Designing a minibinder for a Bacteroidales sigma-70 factor

The surface this binder covers is mostly helical, a stretch of leucine, isoleucine and phenylalanine side chains interspersed with charged residues. It belongs to an RNA polymerase sigma-70 factor of expansion family 1, from Bacteroidales. The binder has 64 residues and forms two helices joined by a loop.

Target sequence: MRKPRNVTDSNMTFDNIYSEYYQRCFLFAKSYLHDEMLSKDIVSEAMITLWTTMKTEEVDNVRAFLMTVVKNQSLNHLRNEHLRMEARENILNDELYELDFRISSLDACNPTDIFSEEIDRIVNRTLDTLPLQTRNVFRMSRYENKSIKEIADALNISVKGVDYHISKALKALRVSLKDYLYLFFF

Starting binder: MSLYERLRYWYDRFMALGESDDVIPKPDNTPEQDRRNKEPLREVDEAFVIFIEVLKEYLKELAQ

The predicted pose of the binder on its target:
């Protein structure tokens, strides 16, 4: 970042930025790190970095700044984990391969804010075609952030039943999105 | 890596991961089969989340 300037980001207080972006940054980090405490630490550090930077430099896009810091710090942690796993005498190739996949996926991700009502409509229309319990399980898992056990208890079904419903929902979404996107992009 | 290339990567990943029948736990699966299916199911779920995020960004760029 460079010298300070008067931009729209200077009109937001840090408290407003924190409230608006903390959960989004946290879920983003957690989706790659699979570690709640580490994800909280990374987001807290990104917020401190933003706060410090805003005191002395211009920030053109606060959202992009935060998500970029979170992405880079998450990548650093995954890469360090990869190095530690490579040094283990009994490391399994499948464990390294899974970690490599998360690193590659995060490195490829553009974490800027993404908006589209059309895609939300396709997802919701697909979920509406599913049996009620399948739809409810998927929404509880995806949008309410409930664990498999919490969902199973709430709906009085087995953990295997929860996994079944999630997999069925994902299969239906795969089909609907493949059909929608084939002619436009691929 | 361009936004289109990111979209293509996550589209291909989400579509390829979802092709296996092993992702869907079946009532007659043994406990070992259920354990093996958990990681592929999580991989598809993660790819879905990312693909939707990238797709929304791509469509935002096209709508400008």
């Amino acid at each position: 970042m460079r010298k300070p300037r008067n931009v729209t980001d200077s009109n937001m207080t840090f408290d407003n930025i924190y409230s608006e972006y903390y959960q989004r940054c946290f879920l983003f980090a957690k989706s790659y790190l699979h570690d709640e405490m580490l994800s909280k630490d990374i987001v807290s550090e990104a917020m401190i970095t933003l706060w410090t930077t805003m005191k002395t430099e211009e920030v053109d896009n606060v959202r992009a700044f935060l998500m970029t810091v979170v992405k880079n710090q998450s990548l650093n942690h995954l890469r360090n984990e990869h190095l530690r796993m490579e040094a283990r005498e009994n490391i399994l190739n499948d464990e390294l391969y899974e970690l490599d996949f998360r690193i590659s996926s995060l490195d490829a991700c553009n974490p800027t804010d993404i908006f589209s009502e059309e895609i939300d409509r396709i997802v919701n229309r697909t979920l509406d075609t599913l049996p009620l319990q399948t739809r409810n399980v998927f929404r509880m898992s995806r949008y309410e952030n409930k664990s498999i056990k919490e969902i199973a208890d709430a709906l009085n079904i087995s953990v295997k039943g929860v996994d079944y419903h999630i997999s069925k929902a994902l299969k239906a979404l795969r089909v609907s999105l493949k059909d929608y996107l084939y002619l436009f992009f691929f | 890596m361009s936004l289109y290339e990111r979209l293509r990567y996550w589209y291909d990943r989400f579509m390829a991961l979802g092709e296996s029948d092993d992702v869907i736990p079946k009532p007659d699966n043994t406990p070992e089969q259920d354990r093996r299916n958990k990681e592929p199911l999580r991989e598809v779920d993660e790819a879905f989340v990312i693909f939707i995020e990238v797709l929304k960004e791509y469509l935002k760029e096209l709508a400008q």

Every structure and effect described here comes from a computer prediction of the interface, and none is measured. Each mutant is made from and compared with the working design, the best binder so far.

1. Can we order L59N without worrying about losing binding? Result: Yes, predicted binding holds steady. Leucine 59, in the binder's second helix, rests against target I119, whereas asparagine only grazes S116 and I119. This hydrophobic contact seems dispensable, but with nothing gained, the starting binder remains the working design.

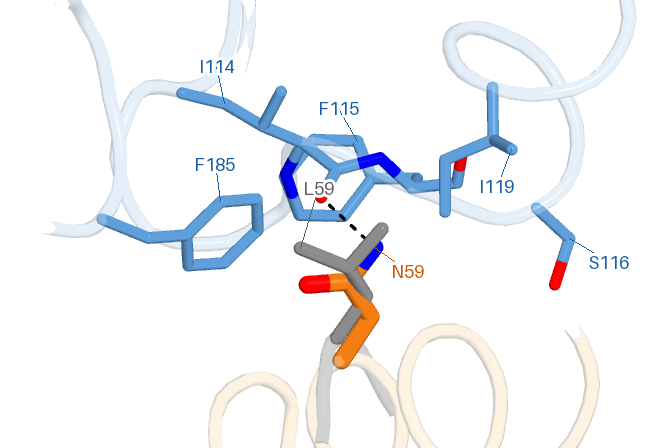
L59N near target S116 and I119, with the old side chain gray, the new one orange and target residues blue. Each close-up shows one of several predicted models, with close polar atoms joined by dashes; the description keeps to bonds found in a majority of the models.

2. If you tried Y11I, what would you anticipate? Result: A predicted decline in binding. Tyrosine 11, in the binder's first helix, lies against target L181 and F186, and with isoleucine the binder cannot be placed reliably. A shorter, branched side chain may fail to cover what the ring covers. Tyrosine stays.

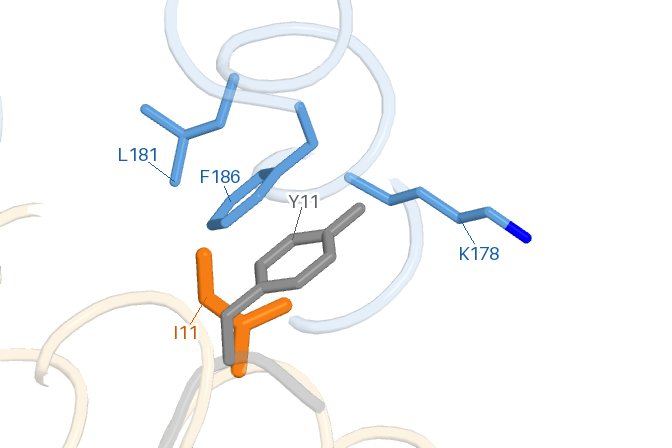
Y11I beside target K178, L181 and F186.

3. Would the mutant with R8K and K60R bind more weakly than the working design, or more strongly? Result: Probably neither; the predictions are roughly equal. Either side chain at position 8, in the first helix, meets target F186. In the second helix, K60 merely brushes target D113 and F115, while arginine forms a salt bridge with D113 and a hydrogen bond to its backbone. The added bonds bring the pair no evident benefit, and neither substitution is kept.

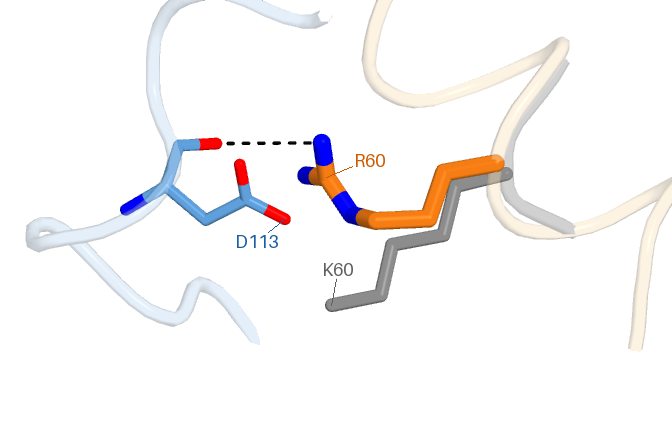
K60R beside target D113.

4. If R13K were the only difference from the working design, would binding remain the same? Result: Yes, it is predicted to stay about the same. Neither residue at this first-helix position makes lasting contact with the target, and both are positively charged. Arginine remains.

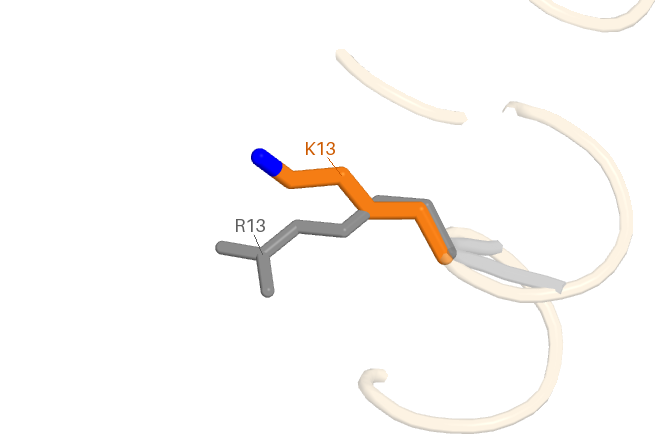
R13K, with no target residue close enough to draw.

5. If the binder carried G18N, would its binding get stronger? Result: No, modelled binding is about level. Glycine 18, in the first helix, hardly reaches target R174. Asparagine lies against K171 and R174 and hydrogen-bonds with K171 and the backbone of L170, while binder I24 also gains contact with K171. Extra contacts evidently do not guarantee a better design, and glycine is retained.

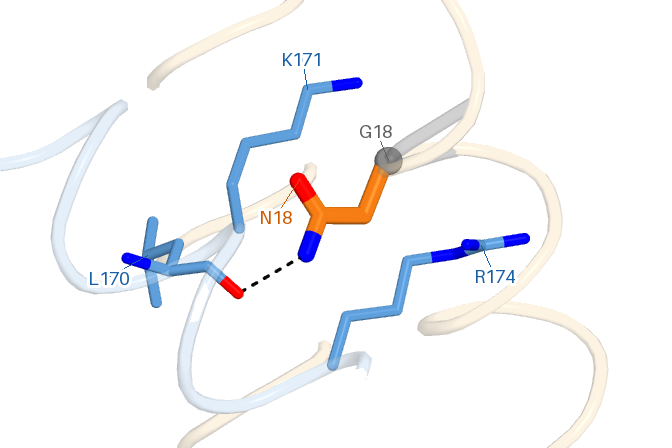
G18N among target L170, K171 and R174.

6. Could you tell me whether the E53K mutant binds more tightly or more loosely than the working design? Result: More tightly, by prediction. Glutamate 53, in the second helix, skims target I114, and lysine has no consistent partner. The binder shifts, bringing its Y4 and Y11 onto target F185 and its E19 onto R174, while its K56 leaves F115 and S116 and its Y58 leaves F185. The charge reversal may act indirectly, since no contact of the lysine explains the gain. E53K enters the working design.

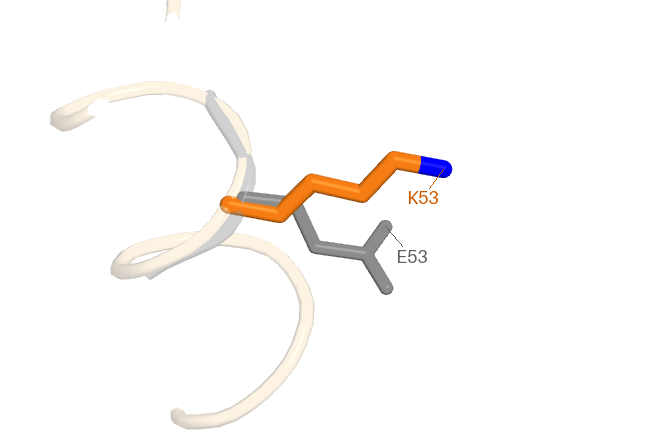
E53K, with no target residue near enough to show.

7. Can we order F48I with no fear for binding? Result: No, predicted binding drops sharply. Phenylalanine 48, in the second helix, nestles among target F138, R142, L170 and L173. With isoleucine, no trustworthy arrangement of the complex emerges, which suggests that this site needs the reach and flat face of a ring. The substitution is dropped.

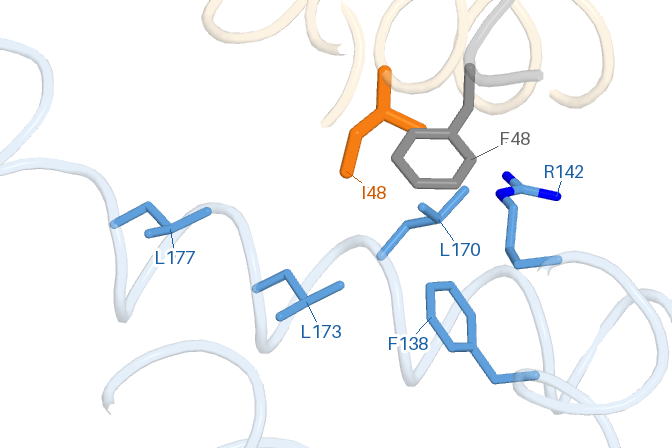
F48I among target F138, R142, L170 and L173.

8. What would you anticipate from K56R? Result: Essentially no change in computed binding. Lysine and arginine both form a salt bridge from the second helix to target D120, so either positive group appears to serve. Binder P25 loses its contact with target K160 at no apparent cost. Lysine stays.

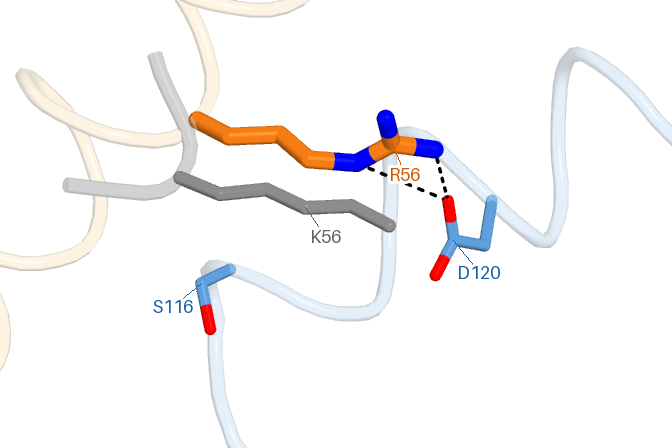
K56R near target S116 and D120.

9. Would the Y11P mutant bind more weakly or more strongly? Result: Far more weakly, the prediction says. The tyrosine now touches target L181, F185 and F186, whereas the proline mutant has no dependable placement. Proline removes the aromatic ring and lacks the backbone hydrogen a helix normally uses, so it may harm both packing and fold. It is set aside.

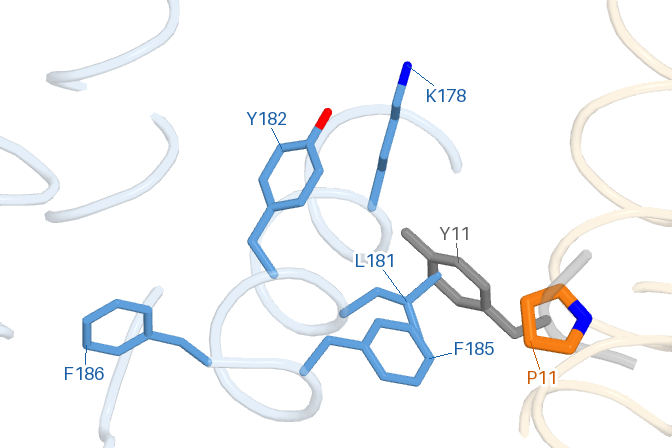
Y11P near target L181, F185 and F186.

10. If L62F were the only difference, would binding remain the same? Result: No, it is expected to decrease. Leucine 62, at the end of the second helix, only grazes target R24 and R63, while phenylalanine presses against R24 and F115. Elsewhere, target R174 gains a hydrogen bond from the backbone of binder G18 but loses one from M15, along with its contact with E19. The larger ring may nudge the binder out of a better seating. Leucine is retained.

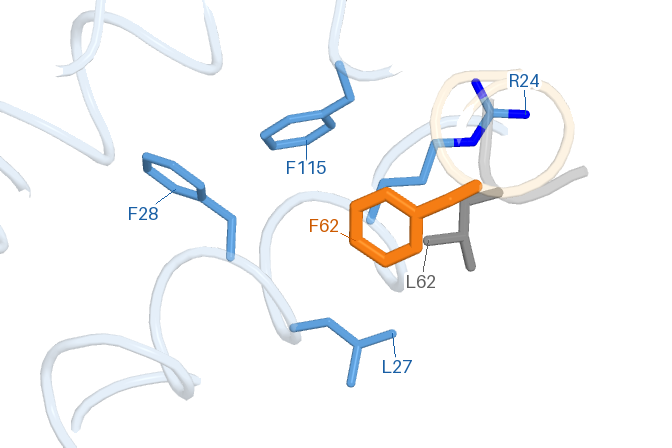
L62F beside target R24, L27, F28 and F115.

11. If the binder carried M15L, would binding get stronger? Result: No, it is predicted to weaken greatly. Methionine 15, in the first helix, lies along target L177 and K178, and its backbone hydrogen-bonds to R174. Leucine leaves the binder's position uncertain. Since both are hydrophobic, leucine's shorter, forked shape is a plausible cause. It is not kept.

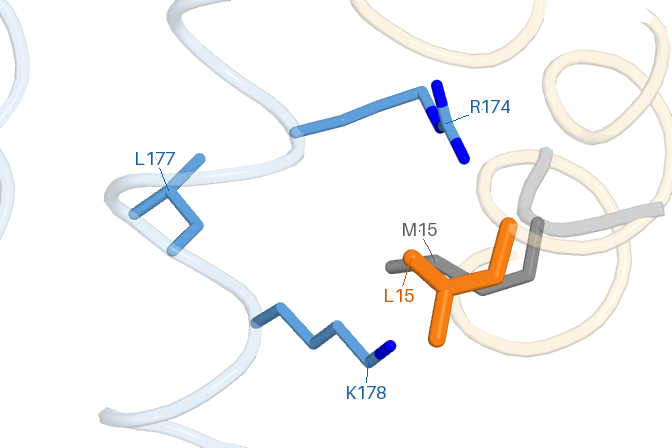
M15L beside target R174, L177 and K178.

12. Would you tell me whether the M15R mutant binds more tightly or more loosely? Result: Much more loosely, as modelled. There is no reliable complex to compare with methionine's. Arginine would bring a longer, positive side chain beside target R174 and K178, so repulsion or crowding may be responsible. The working design is unchanged.

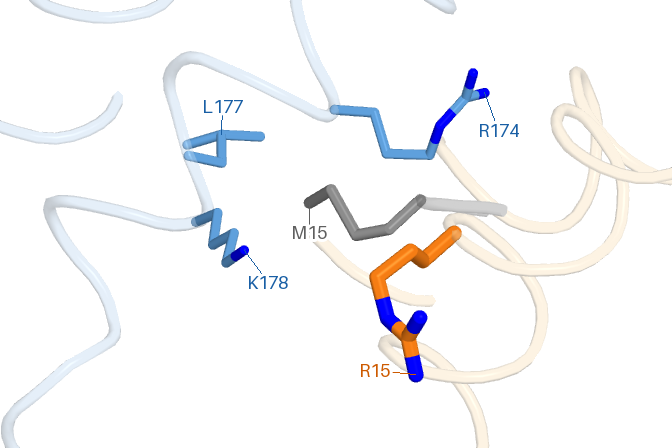
M15R beside target R174, L177 and K178.

13. Can we order Y11Q without risking binding? Result: No, computed binding falls steeply. The mutant cannot be placed with confidence. Glutamine suits a helix but probably cannot replace tyrosine's broad contact with target L181, F185 and F186. Like isoleucine and proline, it lacks an aromatic ring, the likeliest common explanation. Tyrosine stays.

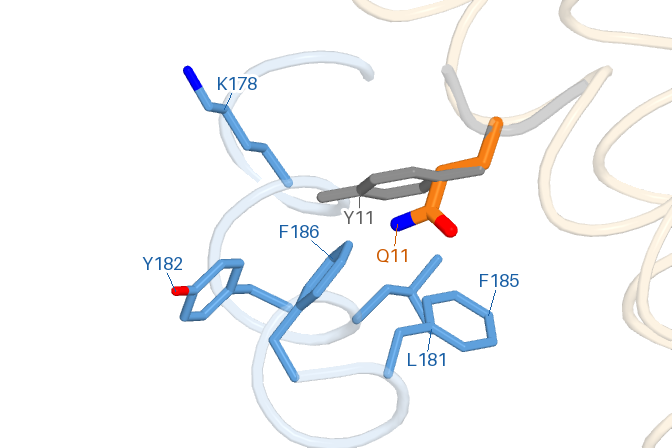
Y11Q near target L181, F185 and F186.

14. If you tried M15Q, what would you anticipate? Result: An improvement in predicted binding. Glutamine keeps methionine's contact with target K178, gives up L177 and lies against R174, hydrogen-bonding to both its side chain and its backbone. Binder E19 loses contact with R174. Like methionine, and unlike leucine or arginine, glutamine is both neutral and slender near the backbone, so it may fit the same space while adding polar bonds. M15Q is carried forward.

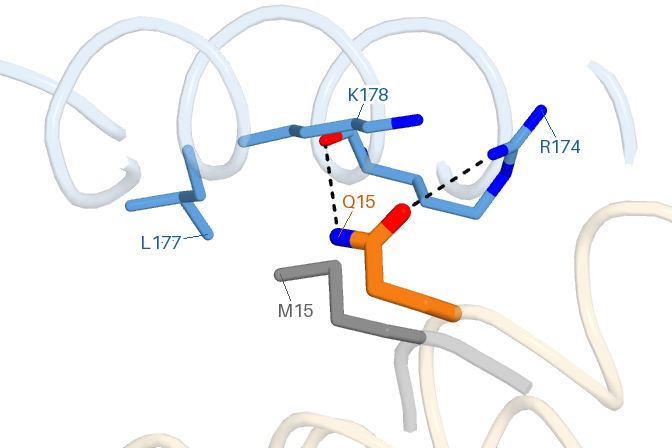
M15Q beside target R174, L177 and K178.

15. Would the L7E mutant bind more weakly or more strongly? Result: Much more weakly, by prediction. Leucine 7, in the first helix, leans on target F185, and with glutamate no convincing complex appears. Holding a charge against that hydrophobic ring is probably costly. Leucine remains.

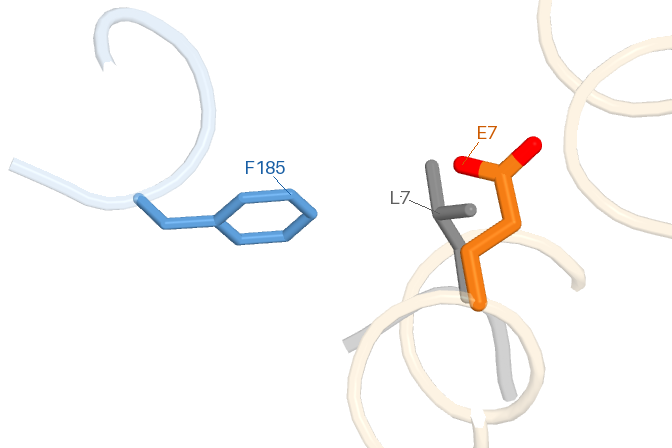
L7E beside target F185.

16. If V44F were the only difference, would binding remain the same? Result: No, it is predicted to increase greatly. Valine 44, in the second helix, reaches only target L170, while phenylalanine spans L170, K171 and R174. The binder's backbone also gains hydrogen bonds, from Q15 to R174 and from G18 and S20 to K171, although its F48 loses contact with R142. The ring probably fills spare room against the hydrocarbon stems of the target's lysine and arginine. V44F joins the working design.

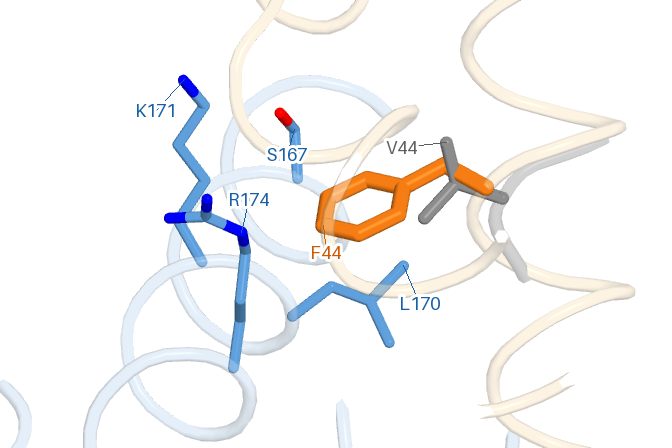
V44F among target S167, L170, K171 and R174.

17. If the binder carried F51Y and I52H, would binding get stronger? Result: No, modelled binding weakens instead. In the second helix, F51 meets target L177 and L181, but tyrosine keeps only L177. Histidine 52 trades isoleucine's faint contacts with I119 and L177 for a hydrogen bond to target D120. Among other shifts, binder F14 and F48 gain contacts, while L55 loses target L181. Added polarity may suit this hydrophobic stretch poorly, though neither substitution can be blamed alone. Both are dropped.

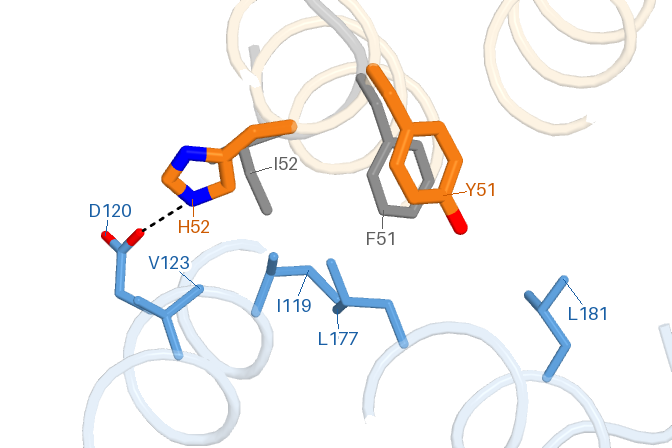
F51Y and I52H near target I119, D120, L177 and L181.

18. Could you tell me whether the mutant with I24T and F48Y binds more tightly or more loosely? Result: More tightly, as computed. In the binder's loop, I24 touches target Y164 and K171, whereas threonine keeps Y164 and exchanges K171 for contact and a hydrogen bond with S167. Tyrosine 48 retains phenylalanine's contacts with target F138, L170 and L173 and adds R142. Binder Y11 gains target K178 and I52 gains L177, while the backbone bonds to K171 are lost. The result fits a need for a ring at position 48, but the credit belongs to the pair, and both are kept.

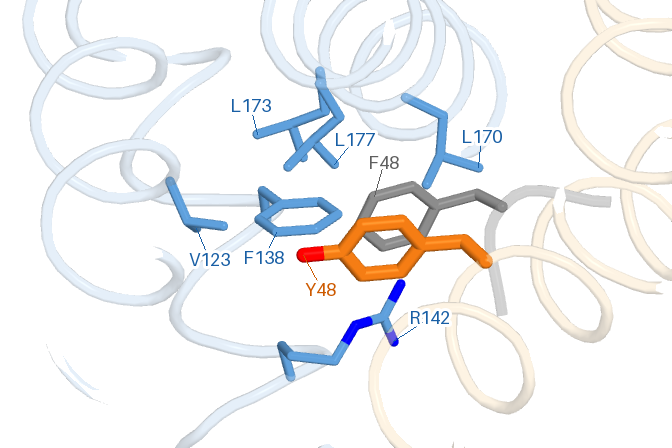
F48Y among target F138, R142, L170 and L173.

The best design overall carries M15Q, I24T, V44F, F48Y and E53K. Its interface is modelled with confidence, and it is predicted to bind far better than the starting binder.

Final binder: MSLYERLRYWYDRFQALGESDDVTPKPDNTPEQDRRNKEPLREFDEAYVIFIKVLKEYLKELAQ

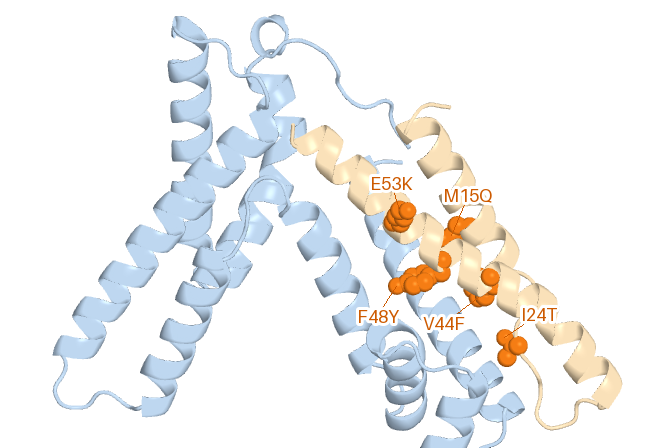
The whole final complex, with the target pale blue, the binder pale orange and the side chains that differ from the start as orange spheres.

What, then, does this target want from a binder? The predictions favor aromatic rings at binder position 11, against target L181; at 44, across L170, K171 and R174; and at 48, among F138, L170 and L173. They favor hydrophobic leucine over glutamate at 7, and a slender, neutral side chain at 15, best of all glutamine bonding to target R174. Lysine is preferred to glutamate at 53 for unclear reasons, and threonine at 24 is supported only together with tyrosine at 48. Either lysine or arginine at 56 can pair with target D120.

The predictions argue against removing the rings at 11 or 48, placing leucine or arginine at 15, enlarging 62 to phenylalanine, or making 51 and 52 more polar together. New polar contacts at 18 and 60 come with no clear gain, so a substitution is best judged by its predicted effect on the whole interface.